# Fitting a minibinder to a Streptomyces reductase

An arginine near one end of a β-strand marks this site on a Streptomyces 3-oxoacyl-[acyl-carrier protein] reductase. A 75-residue minibinder lays its own first strand alongside that strand and rests two helices on the neighbouring surface. Structures and outcomes alike come from computation, with interface scores standing in for experiments.

Target: MPAPGHAHYAAAKSAVVMHARAAAQEYGPDGIRVNTVSPGLIERDGLAEAWPEGVRRRREASAVGRLGRPEDVGDACVFLASPLASWIAGHDLVVDGGATARPTW

Starting binder: MSKKGAFLVIFYNPKDGSFKLPPGVSKEAIELFKKYLEEFIKEVKKEGTELAKYKEKIAKSFIKELEKKLEELAQ

The predicted pose of the binder on its target:
Amino acid sequence: MPAPGHAHYAAAKSAVVMHARAAAQEYGPDGIRVNTVSPGLIERDGLAEAWPEGVRRRREASAVGRLGRPEDVGDACVFLASPLASWIAGHDLVVDGGATARPTW
Amino acid sequence: MSKKGAFLVIFYNPKDGSFKLPPGVSKEAIELFKKYLEEFIKEVKKEGTELAKYKEKIAKSFIKELEKKLEELAQ
Repeated sequence: MPAPGHAHYAAAKSAVVMHARAAAQEYGPDGIRVNTVSPGLIERDGLAEAWPEGVRRRREASAVGRLGRPEDVGDACVFLASPLASWIAGHDLVVDGGATARPTW
Repeated sequence: MSKKGAFLVIFYNPKDGSFKLPPGVSKEAIELFKKYLEEFIKEVKKEGTELAKYKEKIAKSFIKELEKKLEELAQ
């Protein structure tokens, strides 16, 4: 179940993803692809000190058993902005090591 | 915190390889993705492959677009 406050984030994210899907349809005839990159929790200096329980929970929730790294996000961005993603449009590419593959509600 | 995660919408034009970021991307998302891409470039520069050079080129273009958006929000 989402915590209090998460409903606003979920609604805002859903609106952006829906707008990206609509934009993909609108600009697709011009050959333009529109996609979203949505990272999970990414390592940064001081994160474990500031939020030790959250880091532990997110590491455990990840199917790959680690937090994301900046290069995980960078690779996803490059992939979507390249010919390699030529048949991907209107997609929300979640980059979280599978953490949201489990039910969270 | 008003937002707990960040996401980036990418408009990619394969005709010229360009991309754009739409209006409405938050300042927090811009700063966060810029930081990710800066760290990404540091790691990619350690590699010597043609793929790494391509990744660096695209990541620098992303940072340039993110910096444009950040300047627009500051005005």

Every edit is to the binder. Each mutant is built on and compared with the baseline, the best design so far.

## The paired strands and flanking helices

What does Ile10Leu + Phe40Tyr + Phe62His do?

Prediction: Binding is expected to weaken sharply, and no reliable pose emerges. In the baseline, Ile10 touches target Leu80, Phe40 lies over target Gly74 and Val78, and Phe62 meets target Cys77 and Ala81. Polar groups may suit this largely nonpolar face poorly, but the edits cannot be judged separately.

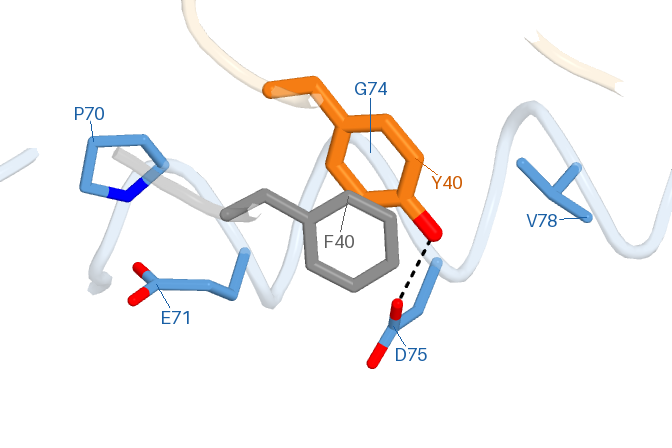
Phe40Tyr near target Glu71, Gly74, Asp75 and Val78, with the old side chain gray, the new one orange and target residues blue. Throughout, dashed lines are the polar contacts of just the one model drawn; only those that persist from model to model count as bonds in the text.

How does Tyr12Phe + Tyr36Thr + Glu39Gln fare?

Prediction: It is inferior by the score. Phe12 keeps its backbone hydrogen bond to target Arg33 but stops packing against that residue, Ala81 and Ser82. The shorter Thr36 no longer reaches target Ile42, while Gln39 still touches target Pro70. Lost packing is a plausible cause.

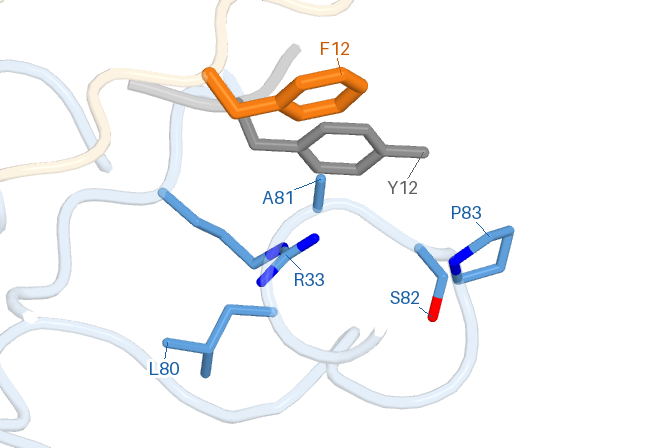
Tyr12Phe beside target Arg33, Ala81 and Ser82.

What about Val9Thr, in the first strand?

Prediction: This edit is predicted to boost binding, and it joins the baseline. Val9 only grazes the target. Threonine keeps the branched shape that suits a strand and adds a hydroxyl that hydrogen-bonds to target Thr36, which may explain the gain.

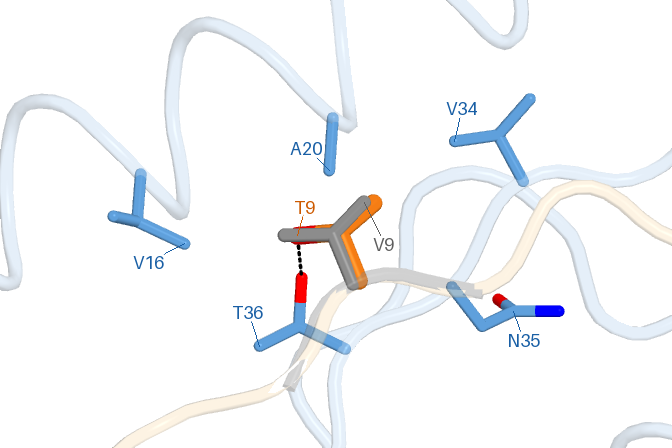
Val9Thr near target Val34, Asn35 and Thr36.

What follows from Ser2Ala + Ile10Ala + Glu43Asp?

Prediction: The set is predicted to be very harmful. Ala10 keeps the backbone bond to target Asn35 but loses target Leu80, and binder Tyr12 loosens too. Asp43 gives up packing on target Glu71 while staying near its like charge. Position 2 has no steady contact either way, so the other edits are likelier causes.

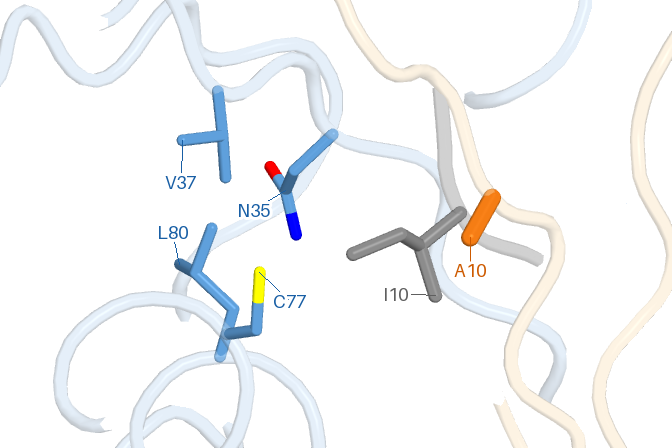
Ile10Ala near target Asn35, Cys77 and Leu80.

Does Leu32Ile, in the first helix, matter?

Prediction: It is predicted to be harmless, and the baseline stands. Neither side chain makes steady contact with the target.

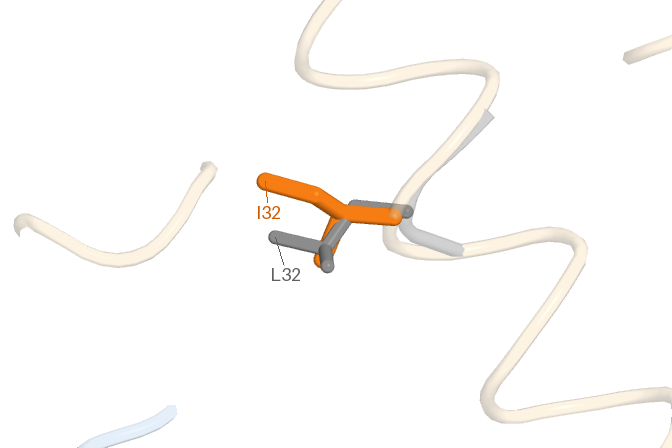
Leu32Ile, with no target residue close enough to draw.

And Ile10Ser + Tyr36Gln + Leu37Gln?

Prediction: Modelled binding diminishes greatly, with no trustworthy pose. Polar side chains replace Ile10 against target Leu80, Tyr36 against target Ile42 and Val73, and Leu37, which merely brushes target Gly74. Losing so much nonpolar surface could undermine both the interface and the binder's core.

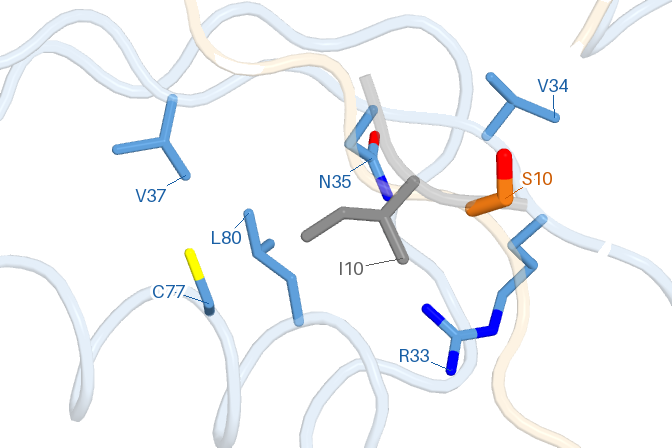
Ile10Ser near target Val37, Cys77 and Leu80.

## The loops at either end of the strand

What happens with Lys3Ser + Lys4Glu + Phe7Val?

Prediction: The trio is predicted to strengthen binding, and all three edits carry forward. Lys3 leaned on target Trp51, whereas Ser3 hydrogen-bonds to the backbone of target Gly40 and Ile42. Position 4, previously without steady contact, now packs against target Gly40 and Leu41 and forms a salt bridge with target Arg58. Val7 keeps target Val16 and trades target Tyr9 and Lys13 for Thr36.

A better-anchored loop may be the reason, though no single edit can take the credit. Binder Thr9 now packs against target Thr36 without its hydrogen bond, so that bond seems dispensable.

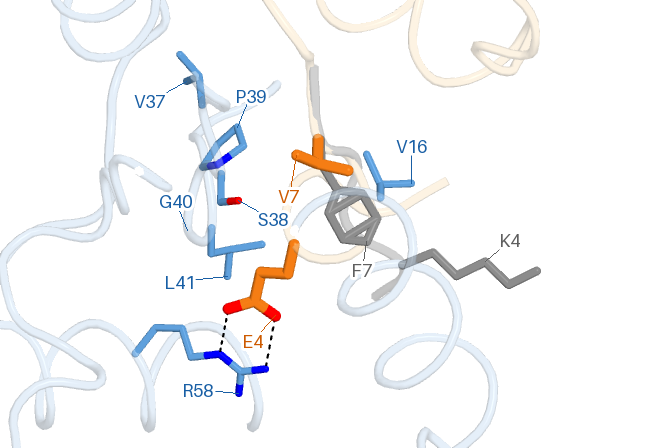
Phe7Val and Lys4Glu with target Val16, Gly40, Leu41 and Arg58.

What does Ser2Asn do?

Prediction: It is level by the score and is not kept. Asn2 touches target Leu41 where serine had no steady partner, but a contact so near the chain's end may be too mobile to matter.

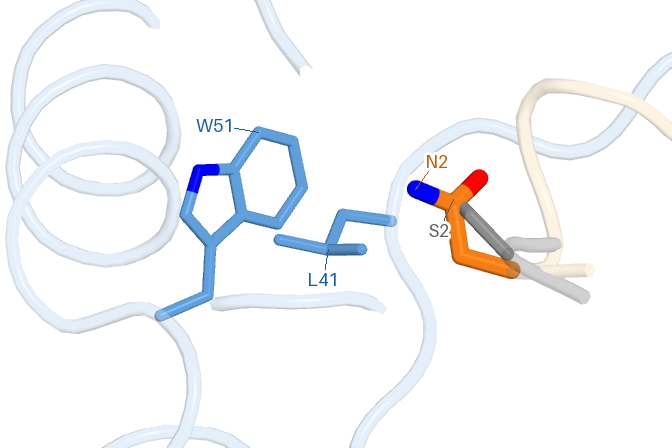
Ser2Asn near target Leu41 and Trp51.

How about Ser2Asn + Phe11Ile + Pro14Glu?

Prediction: This mutant is superior by the score and becomes the baseline. Proline, lacking an amide hydrogen, only rested against target Gly31. Glu14 makes a backbone hydrogen bond there, extending the strand pairing, and adds packing and a salt bridge with target Arg33. Ile11 keeps target Val34 but gives up target Ala23, Tyr27 and Ile32. Asn2 hardly touches the target and was neutral alone, so the gain probably comes from position 11, position 14 or both.

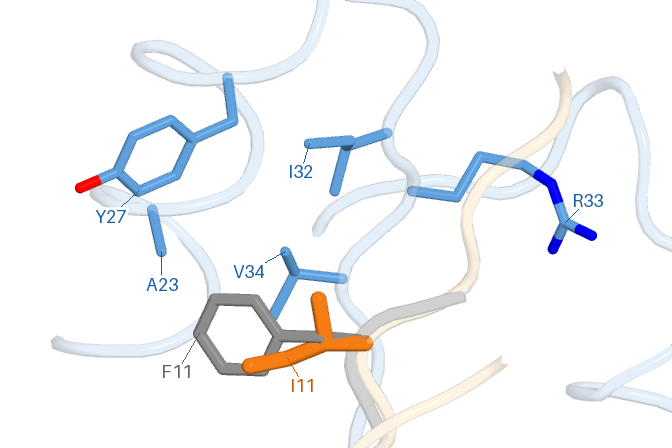
Phe11Ile near target Ala23, Tyr27, Ile32 and Val34.

What does Glu14Gln change?

Prediction: Computed binding is about the same, and Glu14 stays. Glutamine retains the backbone bond to target Gly31 and replaces the salt bridge to target Arg33 with a hydrogen bond. The charge itself appears unnecessary.

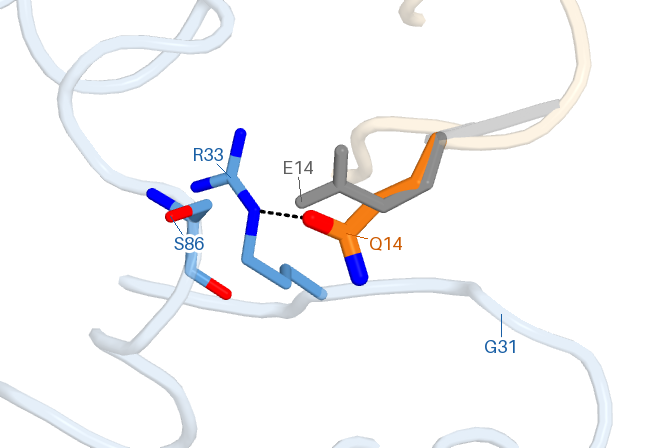
Glu14Gln beside target Gly31 and Arg33.

## The helical face and the strand beside it

How does Phe33Arg + Tyr36His + Ile58Val fare?

Prediction: It is predicted to weaken binding severely, and its pose is too uncertain to read. In the baseline, Phe33 covers target Pro39, Val73 and Cys77, Tyr36 covers target Ile42, Pro70 and Val73, and Ile58 meets target Val78. Burying a charge on this nonpolar patch is a likely cost, though not an isolated one.

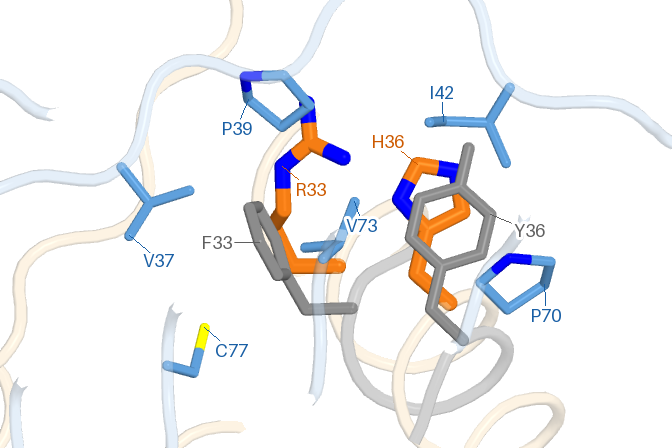
Tyr36His and Phe33Arg near target Pro39, Ile42, Val73 and Cys77.

What about Phe33Tyr?

Prediction: The edit is predicted to be harmless and is not adopted. Tyrosine covers the same target Pro39, Val73 and Cys77, suggesting that the ring does the work and the hydroxyl is tolerated.

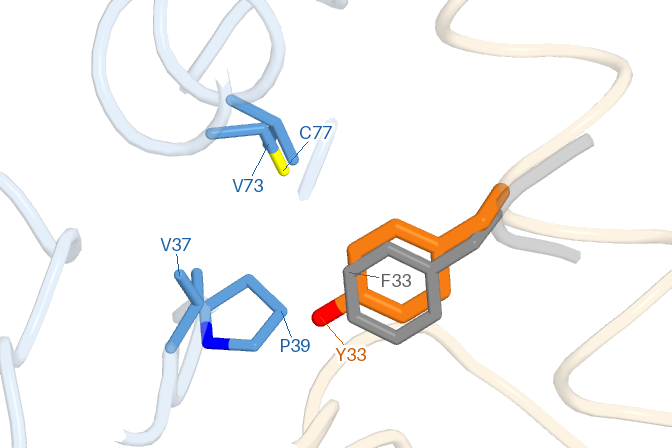
Phe33Tyr against target Pro39, Val73 and Cys77.

And Glu4Lys + Leu8Asn + Phe33Tyr?

Prediction: Expected binding falls steeply, and no dependable pose is found. Lys4 puts a positive charge where glutamate paired with target Arg58. Asn8 puts a polar group, less suited to strands, where leucine's backbone bonded to target Val37. Since Tyr33 was tolerated alone, suspicion falls on these two.

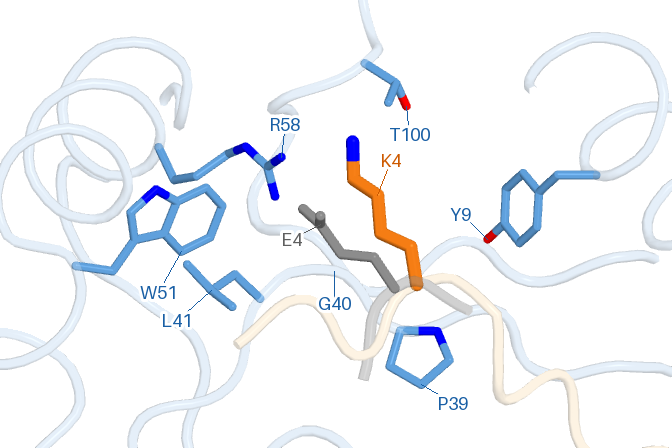
Glu4Lys near target Gly40, Leu41 and Arg58.

What does Leu8Phe + Ile10Trp + Tyr12Trp do?

Prediction: It is far inferior by the score. Phe8 reaches target Pro39 and Val73, which binder Phe33 then loses. Trp10 adds packing on target Val37 but loses the backbone bond to target Asn35. Trp12 gains a hydrogen bond to the backbone of target Ala81 and lets go of target Ser82. The larger rings seem to crowd out existing contacts.

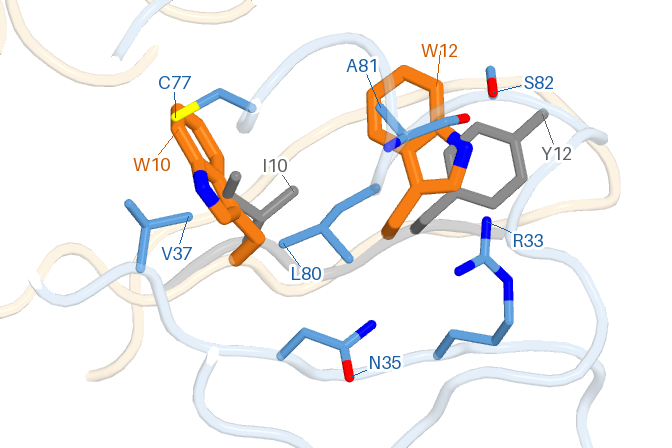
Ile10Trp and Tyr12Trp near target Arg33, Asn35, Leu80 and Ala81.

What comes of Ala6Val + Asn13Pro + Ile58Phe?

Prediction: The combination is predicted to be highly harmful, leaving no credible pose. Ala6 and Asn13 scarcely touch the target, so their contacts explain little. Proline may distort the strand's end, while the bulkier Val6 and Phe58 may lack room near target Ser38 and Val78, respectively.

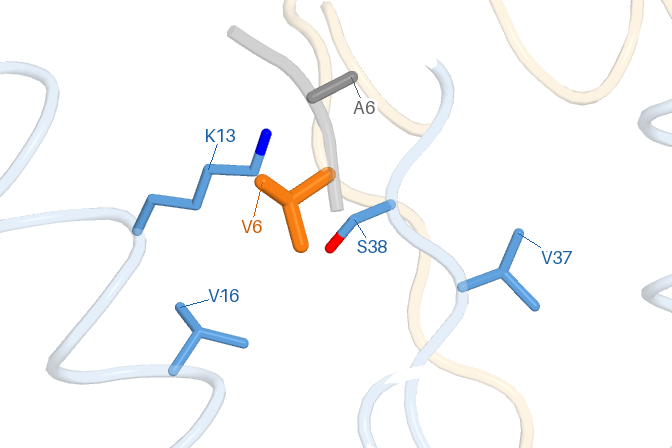
Ala6Val laid onto the earlier design's pose, near target Lys13, Val16, Val37 and Ser38.

How does Glu4Asp + Phe33Leu + Phe62Leu compare?

Prediction: It is predicted to diminish binding greatly. Asp4 keeps the charge but loses target Arg58, perhaps for lack of reach, and binder Ser3 loses its hydrogen bonds as well. Leu33 only skims target Pro39, and Leu62 keeps target Cys77 but not Ala81. Loop and helices both loosen, so the blame cannot be divided.

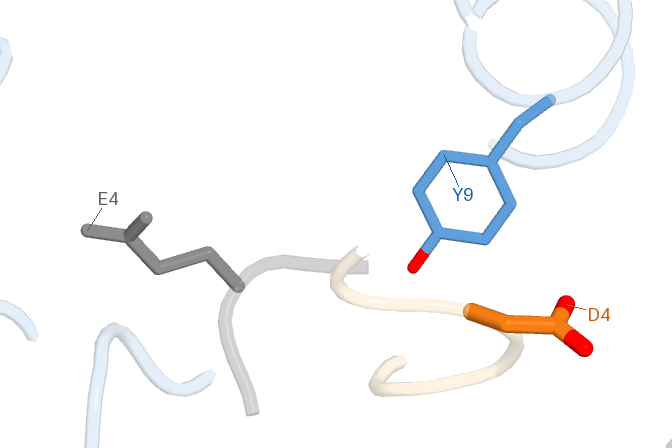
Glu4Asp, with the old binder laid onto the new pose, near target Tyr9.

Does Ile58Val make a difference by itself?

Prediction: Modelled binding is essentially unchanged, and Ile58 stays. Valine still reaches target Val78. The earlier mutant containing this edit therefore probably suffered from Arg33 or His36 in the binder.

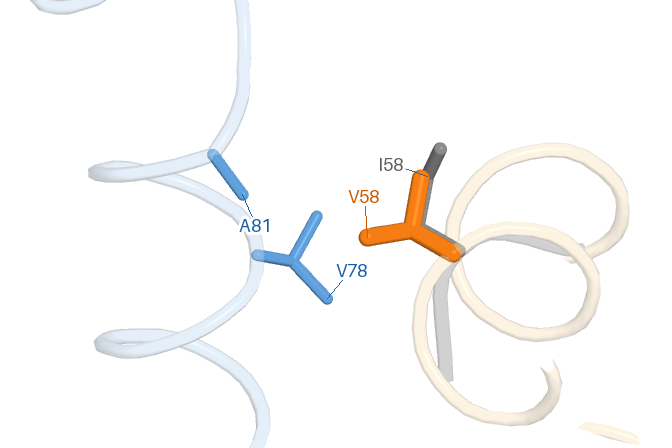
Ile58Val near target Val78 and Ala81.

What about Ser3Lys + Leu8Phe + Tyr12Phe?

Prediction: A large weakening of binding is expected. Lys3 returns to target Trp51, abandoning the bonds to target Gly40 and Ile42. Phe8 again takes target Pro39 and Val73 from binder Phe33. Phe12 keeps its backbone bond and target Ala81 but stops packing against target Arg33 and Ser82. Any of these could contribute.

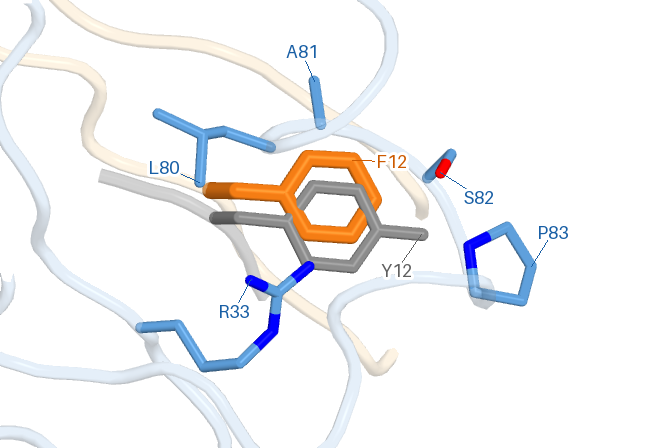
Tyr12Phe near target Arg33, Ala81 and Ser82.

What does Glu39Ser do?

Prediction: It is predicted to be harmless and is not kept. Serine touches target Pro70 as glutamate does, so neither length nor charge seems important here.

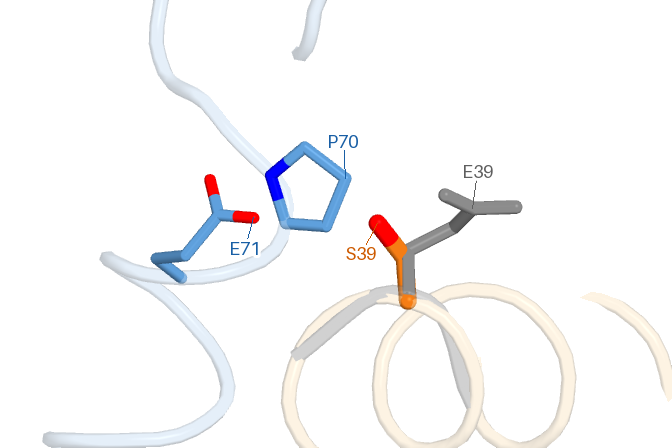
Glu39Ser near target Pro70 and Glu71.

## The whole interface

The best design carries Ser2Asn + Lys3Ser + Lys4Glu + Phe7Val + Val9Thr + Phe11Ile + Pro14Glu. It is predicted to bind far better than the start, with a confidently modelled interface.

Final binder: MNSEGAVLTIIYNEKDGSFKLPPGVSKEAIELFKKYLEEFIKEVKKEGTELAKYKEKIAKSFIKELEKKLEELAQ

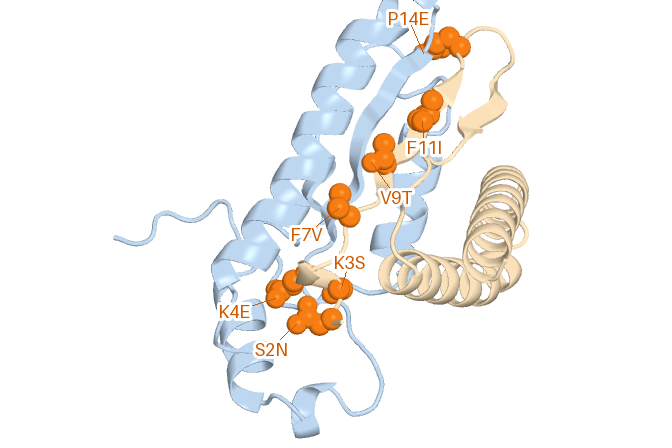
The final complex, with the target pale blue, the binder pale orange and side chains that differ from the start as orange spheres.

The predictions favor an unbroken strand pairing, with the backbone of binder positions 8, 10, 12 and 14 bonded to target Val37, Asn35, Arg33 and Gly31. They favor moderately sized nonpolar side chains at binder positions 8 and 10, threonine at 9, tyrosine at 12, and glutamate or glutamine at 14. The smaller Val7 and Ile11 fit, though neither is tested alone. In the opening loop, binder Ser3 reaches the backbone of target Gly40 and Ile42, and Glu4 pairs with target Arg58.

Over the target's nonpolar face, from Pro39 and Ile42 to Val73, Cys77, Val78 and Ala81, the favored design keeps aromatic rings at binder positions 33, 36, 40 and 62. Binder Lys55 adds a salt bridge to target Asp75. Binder positions 2, 32, 39 and 58 tolerate the single edits tried.

The predictions disfavor mutants that put polar or smaller side chains in place of those rings, shrink or crowd binder position 10, enlarge position 8, or disturb the loop's anchors. These warnings come from combined edits, so they mark risks without proving any one substitution responsible.